Biochemist: The target is a bacterial SpoU-type tRNA/rRNA methyltransferase domain-containing protein.

Target sequence: MKDIVLIAHNIRSTHNVGSLLRTAECLGVNDVYLTGYTPYPKIADDPRLPHLANKIHNQIAKTSLGAEQYLQIIANQSLSGCINVLKRRGYEIVGLEQTNDSIDILDFKPPKALALIVGNERYGIDNDTLKLCDKVIQIPMKGRKESLNVVQATAVALYGISYLKTTFSIPNKA

Starting minibinder: MTEKEKKDLAEKFEEQFKEIVKSYDDIEDIEQRLNFVIMVANVEFEDKDDEPEGKKLIKKAEEYLEKRKQ

The two are predicted to dock like this:
């Protein structure tokens, strides 16, 4: 079974964060990193004023529907620090973004352990973050719209990587 | 939120941005502080989409950080 970590970097919307948490939990992700200015639910030793932390938590909960209780949520840490720890633990860092060099997800061969980075609702993943990725994958669009929103794209990517193994051809280990 | 309340809130966040970039020199410290300001701005302006104040602040802050790193 694949070990997939989700990194949501610079997400603006509490509603999108809650939806990402629910999507991740339902699709078998255990660890979610909320980095940059991504709003996050209440954490131990929360640095935010209590009423602000409660407000943000409650707004996220409206769309997460309790999923955060079943996830390891890592927040209030630098993206580069999180990536360095994950790389030392053997995770391949994969960005979900349309770039000139991105790999069609249908051609992507997922490793046993990977961390999937998804980015800002409008601007996607910034160039400094893309430079930290080992690979960048994209979802090809067949319709008139140029992109899916971040929650939709994350769900498609996680489902494809996790469930459509025969499509992605996972090597058998020795 | 009224138009006056949106304007007052946007001015508050812009003042916070200016103070952070003026008061601190370490890029990691600046980034950490700006991330909190941007998070709060995004939450305060989240209901409606039509508005540019939080979005302008986010873009301004990202551009500042990228220029300082390079």
């Amino acid at each position: 079974m694949k070990d997939i970590v989700l990194i949501a970097h610079n997400i603006r919307s509490t509603h999108n964060v809650g939806s990402l948490l629910r999507t991740a939990e339902c699709l078998g992700v255990n660890d979610v990193y909320l980095t940059g200015y991504t709003p996050y639910p209440k954490i131990a030793d929360d640095p935010r004023l209590p009423h602000l932390a409660n407000k943000i938590h409650n707004q996220i909960a409206k769309t997460s529907l309790g999923a955060e209780q079943y996830l390891q949520i890592i927040a209030n840490q630098s993206l580069s620090g999180c990536i360095n720890v994950l790389k030392r633990r053997g995770y391949e860092i994969v960005g979900l973004e349309q770039t000139n060099d991105s790999i069609d997800i249908l051609d992507f061969k997922p490793p046993k352990a990977l961390a999937l980075i998804v980015g800002n609702e409008r601007y996607g993943i910034d160039n400094d973050t893309l430079k930290l990725c080992d690979k960048v994958i994209q979802i090809p669009m067949k319709g008139r719209k140029e992109s899916l929103n971040v929650v939709q794209a994350t769900a498609v990517a996680l489902y494809g990587i996790s469930y459509l193994k025969t499509t992605f051809s996972i090597p058998n280990k020795a | 939120m009224t138009e006056k309340e949106k304007k007052d809130l946007a001015e508050k966040f812009e003042e916070q941005f200016k103070e952070i970039v003026k008061s601190y020199d370490d890029i990691e410290d600046i980034e950490q502080r700006l991330n909190f300001v941007i998070m709060v701005a995004n939450v305060e302006f989240e209901d409606k989409d039509d508005e540019p104040e939080g979005k302008k602040l986010i873009k301004k802050a990202e551009e500042y950080l990228e220029k300082r790193k390079q």

Structural biologist: Every structure and outcome here is computed, and none of these binders has been made or measured.

Biochemist: What happens with the binder swaps methionine 39 to asparagine, glutamate 44 to phenylalanine and glutamate 62 to arginine?

Structural biologist: Met39 rests against the target's Tyr37, Pro39, Tyr40 and Ile56, Glu44 pairs with its Lys55, and Glu62 touches its Tyr37. Computed binding drops sharply, and no reliable pose emerges. Losing a hydrophobic contact and a salt bridge together could explain it.

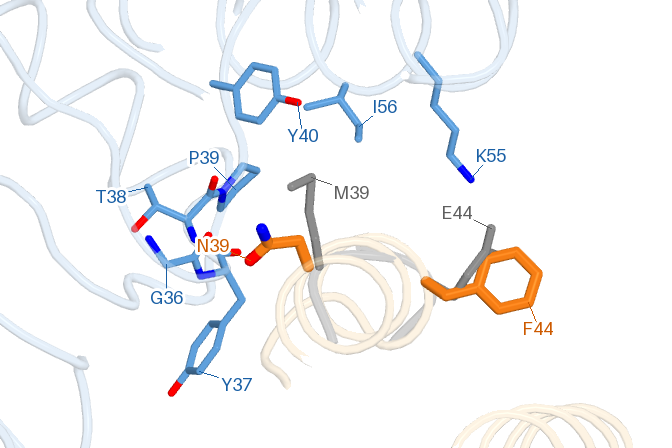
Methionine 39 to asparagine and glutamate 44 to phenylalanine, overlaid on the earlier pose near target Tyr37, Tyr40 and Lys55, with old side chains gray, new ones orange and target residues blue. Only one of the repeated predictions is pictured each time, with dashes for its possible hydrogen bonds; the text follows the consensus of the predictions, so the two can differ.

Biochemist: And glutamate 14 to aspartate, glutamine 32 to histidine and lysine 59 to glutamate?

Structural biologist: Glu14 has no lasting contact, while Gln32 and Lys59 graze the target's Asn76 and Tyr123, respectively. This variant comes out ahead in the prediction and becomes the current lead. Glu59 forms a salt bridge with target Arg122, while the other two change little. That pairing is the likeliest cause, though it isn't isolated.

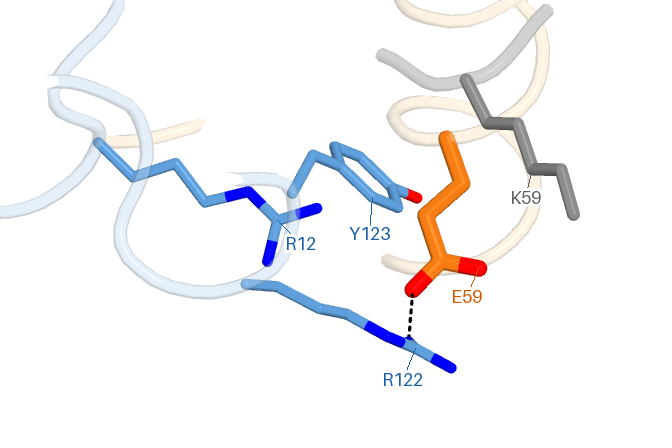
Lysine 59 to glutamate, with target Arg12, Arg122 and Tyr123.

Biochemist: What about glutamate 46 to serine?

Structural biologist: Glu46, in the second helix, hydrogen-bonds to the target's Ser13 and Thr14 and to the backbone at Thr14 and His15. Computed binding goes down. Ser46 holds no stable contact, probably because it is too short and lacks a carboxylate to accept those bonds.

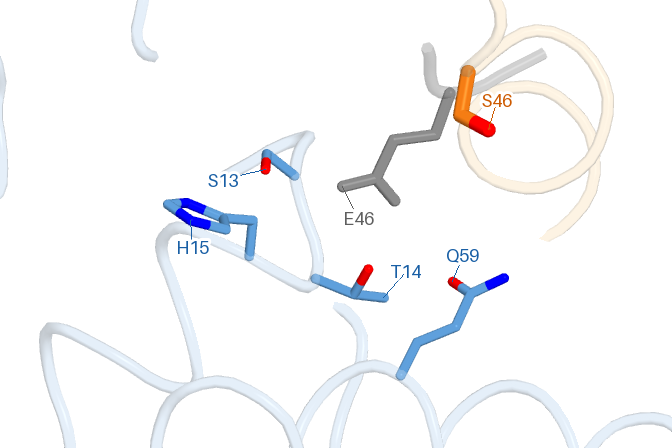
Glutamate 46 to serine, with target Ser13, Thr14 and His15.

Biochemist: Suppose we combine asparagine 42 to valine, valine 43 to arginine and glutamate 59 to lysine.

Structural biologist: These touch the target's Arg12, Ile56 and Arg122, respectively. The variant falls far behind in the prediction, with no trustworthy pose. Adding positive charge to a binder that faces arginines may be the trouble, but the swaps can't be separated.

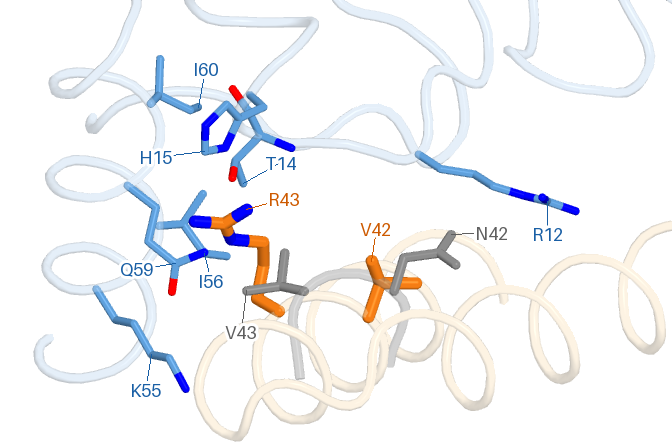
Valine 43 to arginine and asparagine 42 to valine, overlaid on the earlier pose near target Arg12 and Ile56.

Biochemist: How about asparagine 35 to tyrosine, phenylalanine 36 to tyrosine and glutamate 46 to alanine?

Structural biologist: Asn35 lies against the target's Gly36 and Tyr37, Phe36 against its Arg48 and Leu52, and Glu46 makes the hydrogen bonds just described. Computed binding declines. Tyr35 keeps the same partners, Tyr36 only brushes the target, and Ala46 loses contact. Given the serine result, the missing carboxylate plausibly contributes.

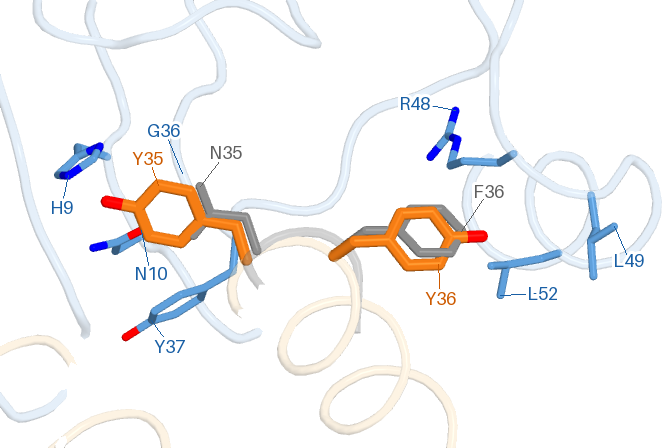
Asparagine 35 to tyrosine and phenylalanine 36 to tyrosine, with target Gly36, Tyr37, Arg48 and Leu52.

Biochemist: What does methionine 39 to isoleucine do alone?

Structural biologist: In the current lead, Met39 spans the target loop from Tyr37 to Tyr40 and reaches Arg48. Computed binding goes down steeply. The pose shifts, leaving Ile39 against target Arg12, Tyr37 and Pro39, and the binder's Ile38 and Asn42 lose their packing. Hydrophobicity alone seems insufficient: the site probably needs methionine's flexible, unbranched reach.

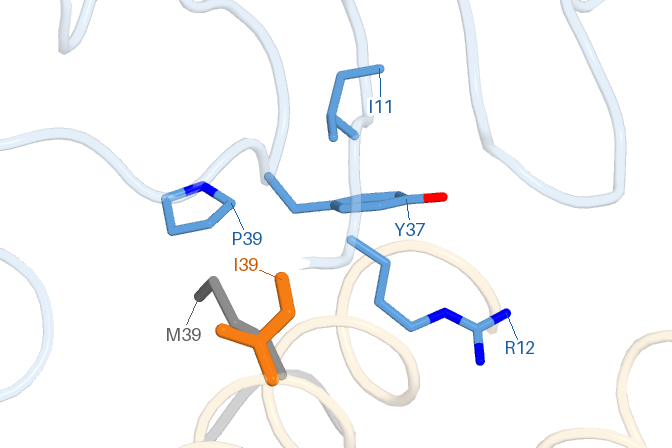
Methionine 39 to isoleucine, with the old binder overlaid on the new pose near target Arg12, Tyr37 and Pro39.

Biochemist: And asparagine 42 to histidine?

Structural biologist: Asn42 sits against the target's Arg12. The swap comes out behind in the prediction. His42 keeps that contact and adds target Tyr37, but the binder's Met39 leaves target Thr38 and its Val40 leaves target Leu52. Those small losses may matter, though the contacts give no clear explanation.

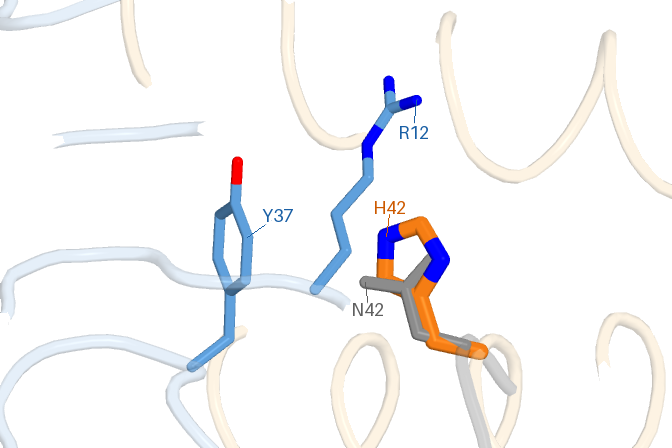
Asparagine 42 to histidine, with target Arg12 and Tyr37.

Biochemist: Take asparagine 35 to glutamine, methionine 39 to phenylalanine and glutamate 46 to histidine.

Structural biologist: Asn35 and Met39 cover the target's Tyr37 loop, and Glu46 holds its Ser13 to His15 stretch. The prediction puts this variant far behind and gives it no dependable pose. Disturbing two apparent anchors at once is a likely reason.

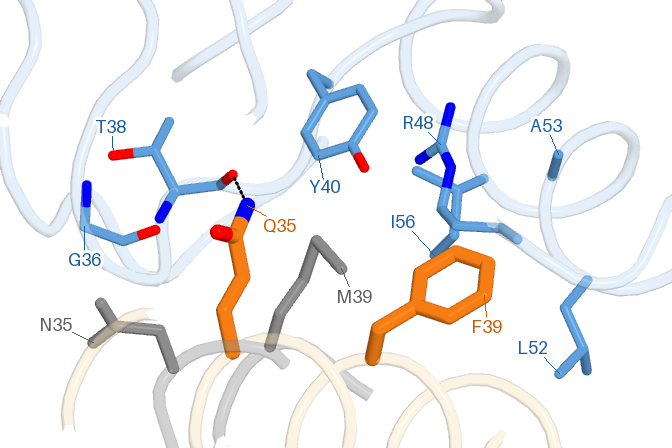
Methionine 39 to phenylalanine and asparagine 35 to glutamine, with target Gly36, Thr38, Tyr40 and Ile56.

Biochemist: What about asparagine 42 to tryptophan?

Structural biologist: Again, the asparagine touches target Arg12. Computed binding is essentially unchanged, and the current lead stays. Trp42 also lies against Arg12, and the binder's Glu62 gains a hydrogen bond to target Tyr37. A large ring apparently fits, so bulk alone can't explain the histidine result.

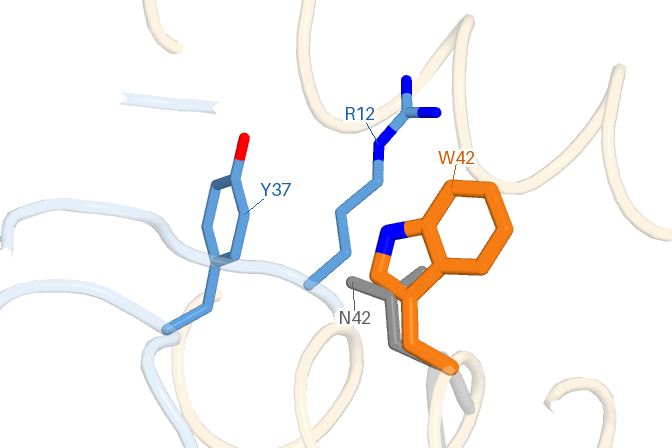
Asparagine 42 to tryptophan, with target Arg12 and Tyr37.

Biochemist: And the binder's lysine 55 to aspartate?

Structural biologist: That lysine, in the third helix, has no persistent target contact. Computed binding goes up greatly, making this the current lead. Asp55 forms salt bridges with target Arg12 and Arg122 and rests against Tyr123. The pose shifts too: the binder's Asp47 pairs with the target's own Lys55, and Glu59 hydrogen-bonds to target Tyr123, though Glu62 loses its contacts. Reversing the charge beside two arginines probably turns repulsion into attraction.

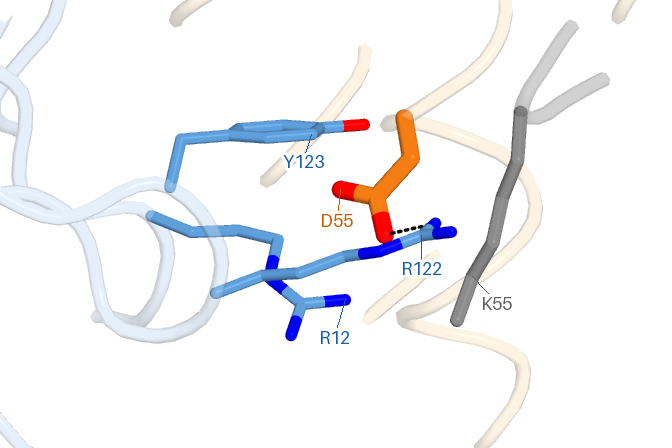
Lysine 55 to aspartate, with the old binder overlaid on the new pose near target Arg12, Arg122 and Tyr123.

Biochemist: How does glutamate 46 to arginine fare?

Structural biologist: Glu46 still hydrogen-bonds to target Thr14 and the backbone there and at His15. Predicted binding weakens. Arg46 merely skims the target's Thr14 and Gln59. Arginine has length, but it donates hydrogen bonds where the site seems to want an acceptor.

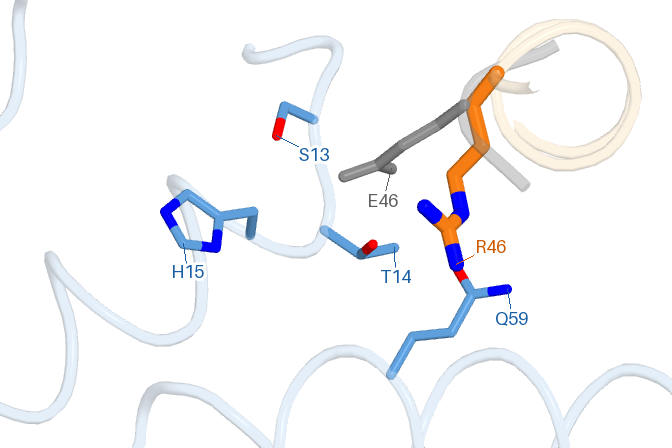
Glutamate 46 to arginine, with target Thr14, His15 and Gln59.

Biochemist: Consider phenylalanine 36 to leucine, valine 43 to threonine and aspartate 50 to glutamate.

Structural biologist: Phe36 contacts target Arg48, Val43 contacts target Ile56, and Asp50, in a loop, has no regular partner. The variant comes out behind in the prediction. Leu36 moves to the target's Pro47 and Thr43 to its Lys55, while Glu50 just reaches its Arg12 and Arg122. The binder's Glu46 also loses a backbone hydrogen bond. A hydroxyl may suit Ile56 poorly, but no swap is isolated.

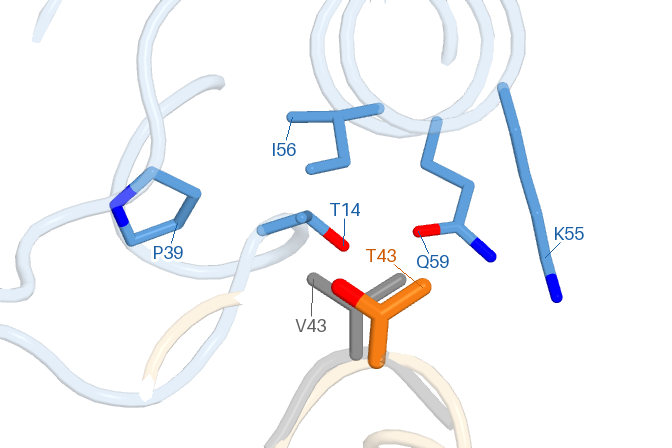
Valine 43 to threonine, with target Thr14, Lys55 and Ile56.

Biochemist: And isoleucine 38 to leucine, valine 43 to threonine and glutamate 51 to aspartate?

Structural biologist: They lie against the target's Tyr37, Ile56 and Arg12, respectively. Computed binding falls a long way. Leu38 keeps its partner and Asp51 forms a salt bridge with Arg12, but Thr43 makes only glancing contacts and Glu46 loses its hydrogen bonds to target Thr14. Both Thr43 variants loosen Glu46, which hints at a shared cause.

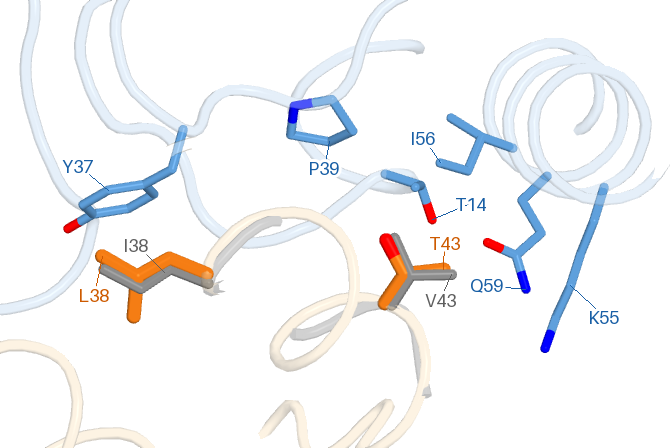
Valine 43 to threonine and isoleucine 38 to leucine, with target Thr14, Tyr37 and Ile56.

Biochemist: What of isoleucine 38 to valine, glutamate 46 to threonine and isoleucine 58 to phenylalanine?

Structural biologist: Both isoleucines touch target Tyr37, Ile58 also meets Tyr123, and Glu46 grips the Thr14 region. This lands well behind in the prediction. Val38 and Phe58 keep their partners, but Thr46 disengages and the salt bridge from Asp47 to target Lys55 disappears. Losing Glu46 probably accounts for part of the drop.

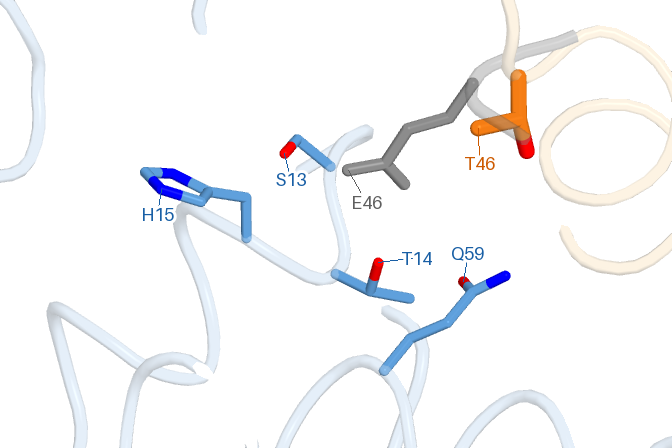
Glutamate 46 to threonine, with target Ser13, Thr14 and His15.

Biochemist: How about proline 52 to valine, isoleucine 58 to methionine and glutamate 59 to aspartate?

Structural biologist: Pro52 grazes target Arg12, Ile58 meets the target's Tyr37 and Tyr123, and Glu59 engages its Arg122 and Tyr123. Computed binding goes down. Val52 loses contact and Met58 adds Arg12, while Asp59 keeps the hydrogen bond to Tyr123 but loses the salt bridge. Aspartate may be too short, though the other swaps could contribute.

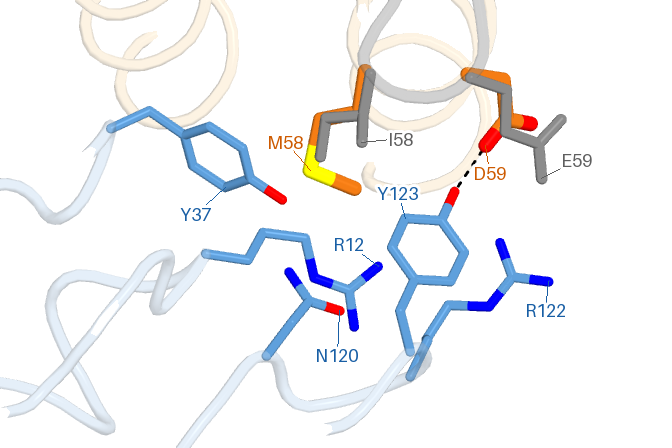
Isoleucine 58 to methionine and glutamate 59 to aspartate, with target Arg12, Tyr37, Arg122 and Tyr123.

Biochemist: And phenylalanine 36 to leucine by itself?

Structural biologist: Phe36 leans on target Arg48. The prediction comes out about level, so the current lead stands. Leu36 only brushes the target's Tyr40 and Arg48. The ring seems dispensable, which suggests that the earlier variant containing Leu36 suffers from its other swaps or their combination.

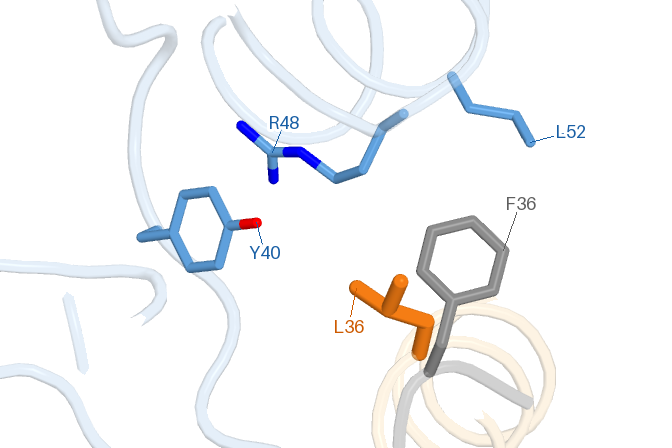
Phenylalanine 36 to leucine, with target Tyr40, Arg48 and Leu52.

Biochemist: Which design is best overall?

Structural biologist: The one carrying glutamate 14 to aspartate, glutamine 32 to histidine, lysine 55 to aspartate and lysine 59 to glutamate. It is far ahead of the start in computed binding, with a confidently modelled interface.

Its sequence: MTEKEKKDLAEKFDEQFKEIVKSYDDIEDIEHRLNFVIMVANVEFEDKDDEPEGDKLIEKAEEYLEKRKQ

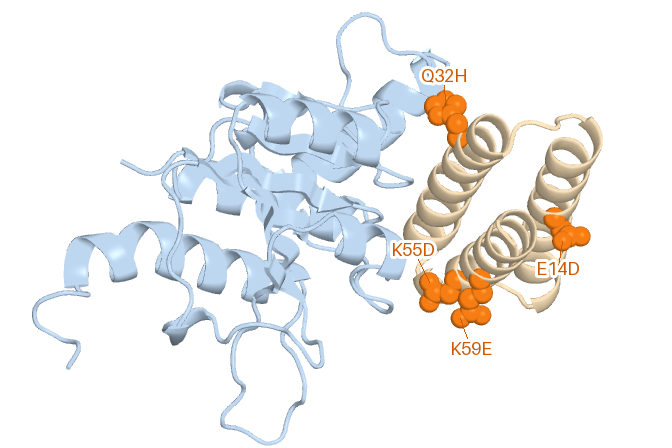
The final complex, with the target pale blue, the binder pale orange and side chains that differ from the start as orange spheres.

Biochemist: So what does this target want from a binder?

Structural biologist: The predictions favor acidic side chains facing the target's Arg12 and Arg122: aspartate at binder position 55, the clearest gain, and probably glutamate at 59. They also favor keeping Glu46 to accept hydrogen bonds around target Thr14 and His15, and the flexible Met39 across the target's Tyr37 loop. Nonpolar Val43 against target Ile56, and Ile38 and Ile58 against target Tyr37, look worth keeping, although they change only in combinations. Position 36 tolerates leucine, and 42 tolerates tryptophan but does less well with histidine. The predictions argue against positive charge near those arginines, branching at 39, a polar residue at 43, and giving up the carboxylate at 46.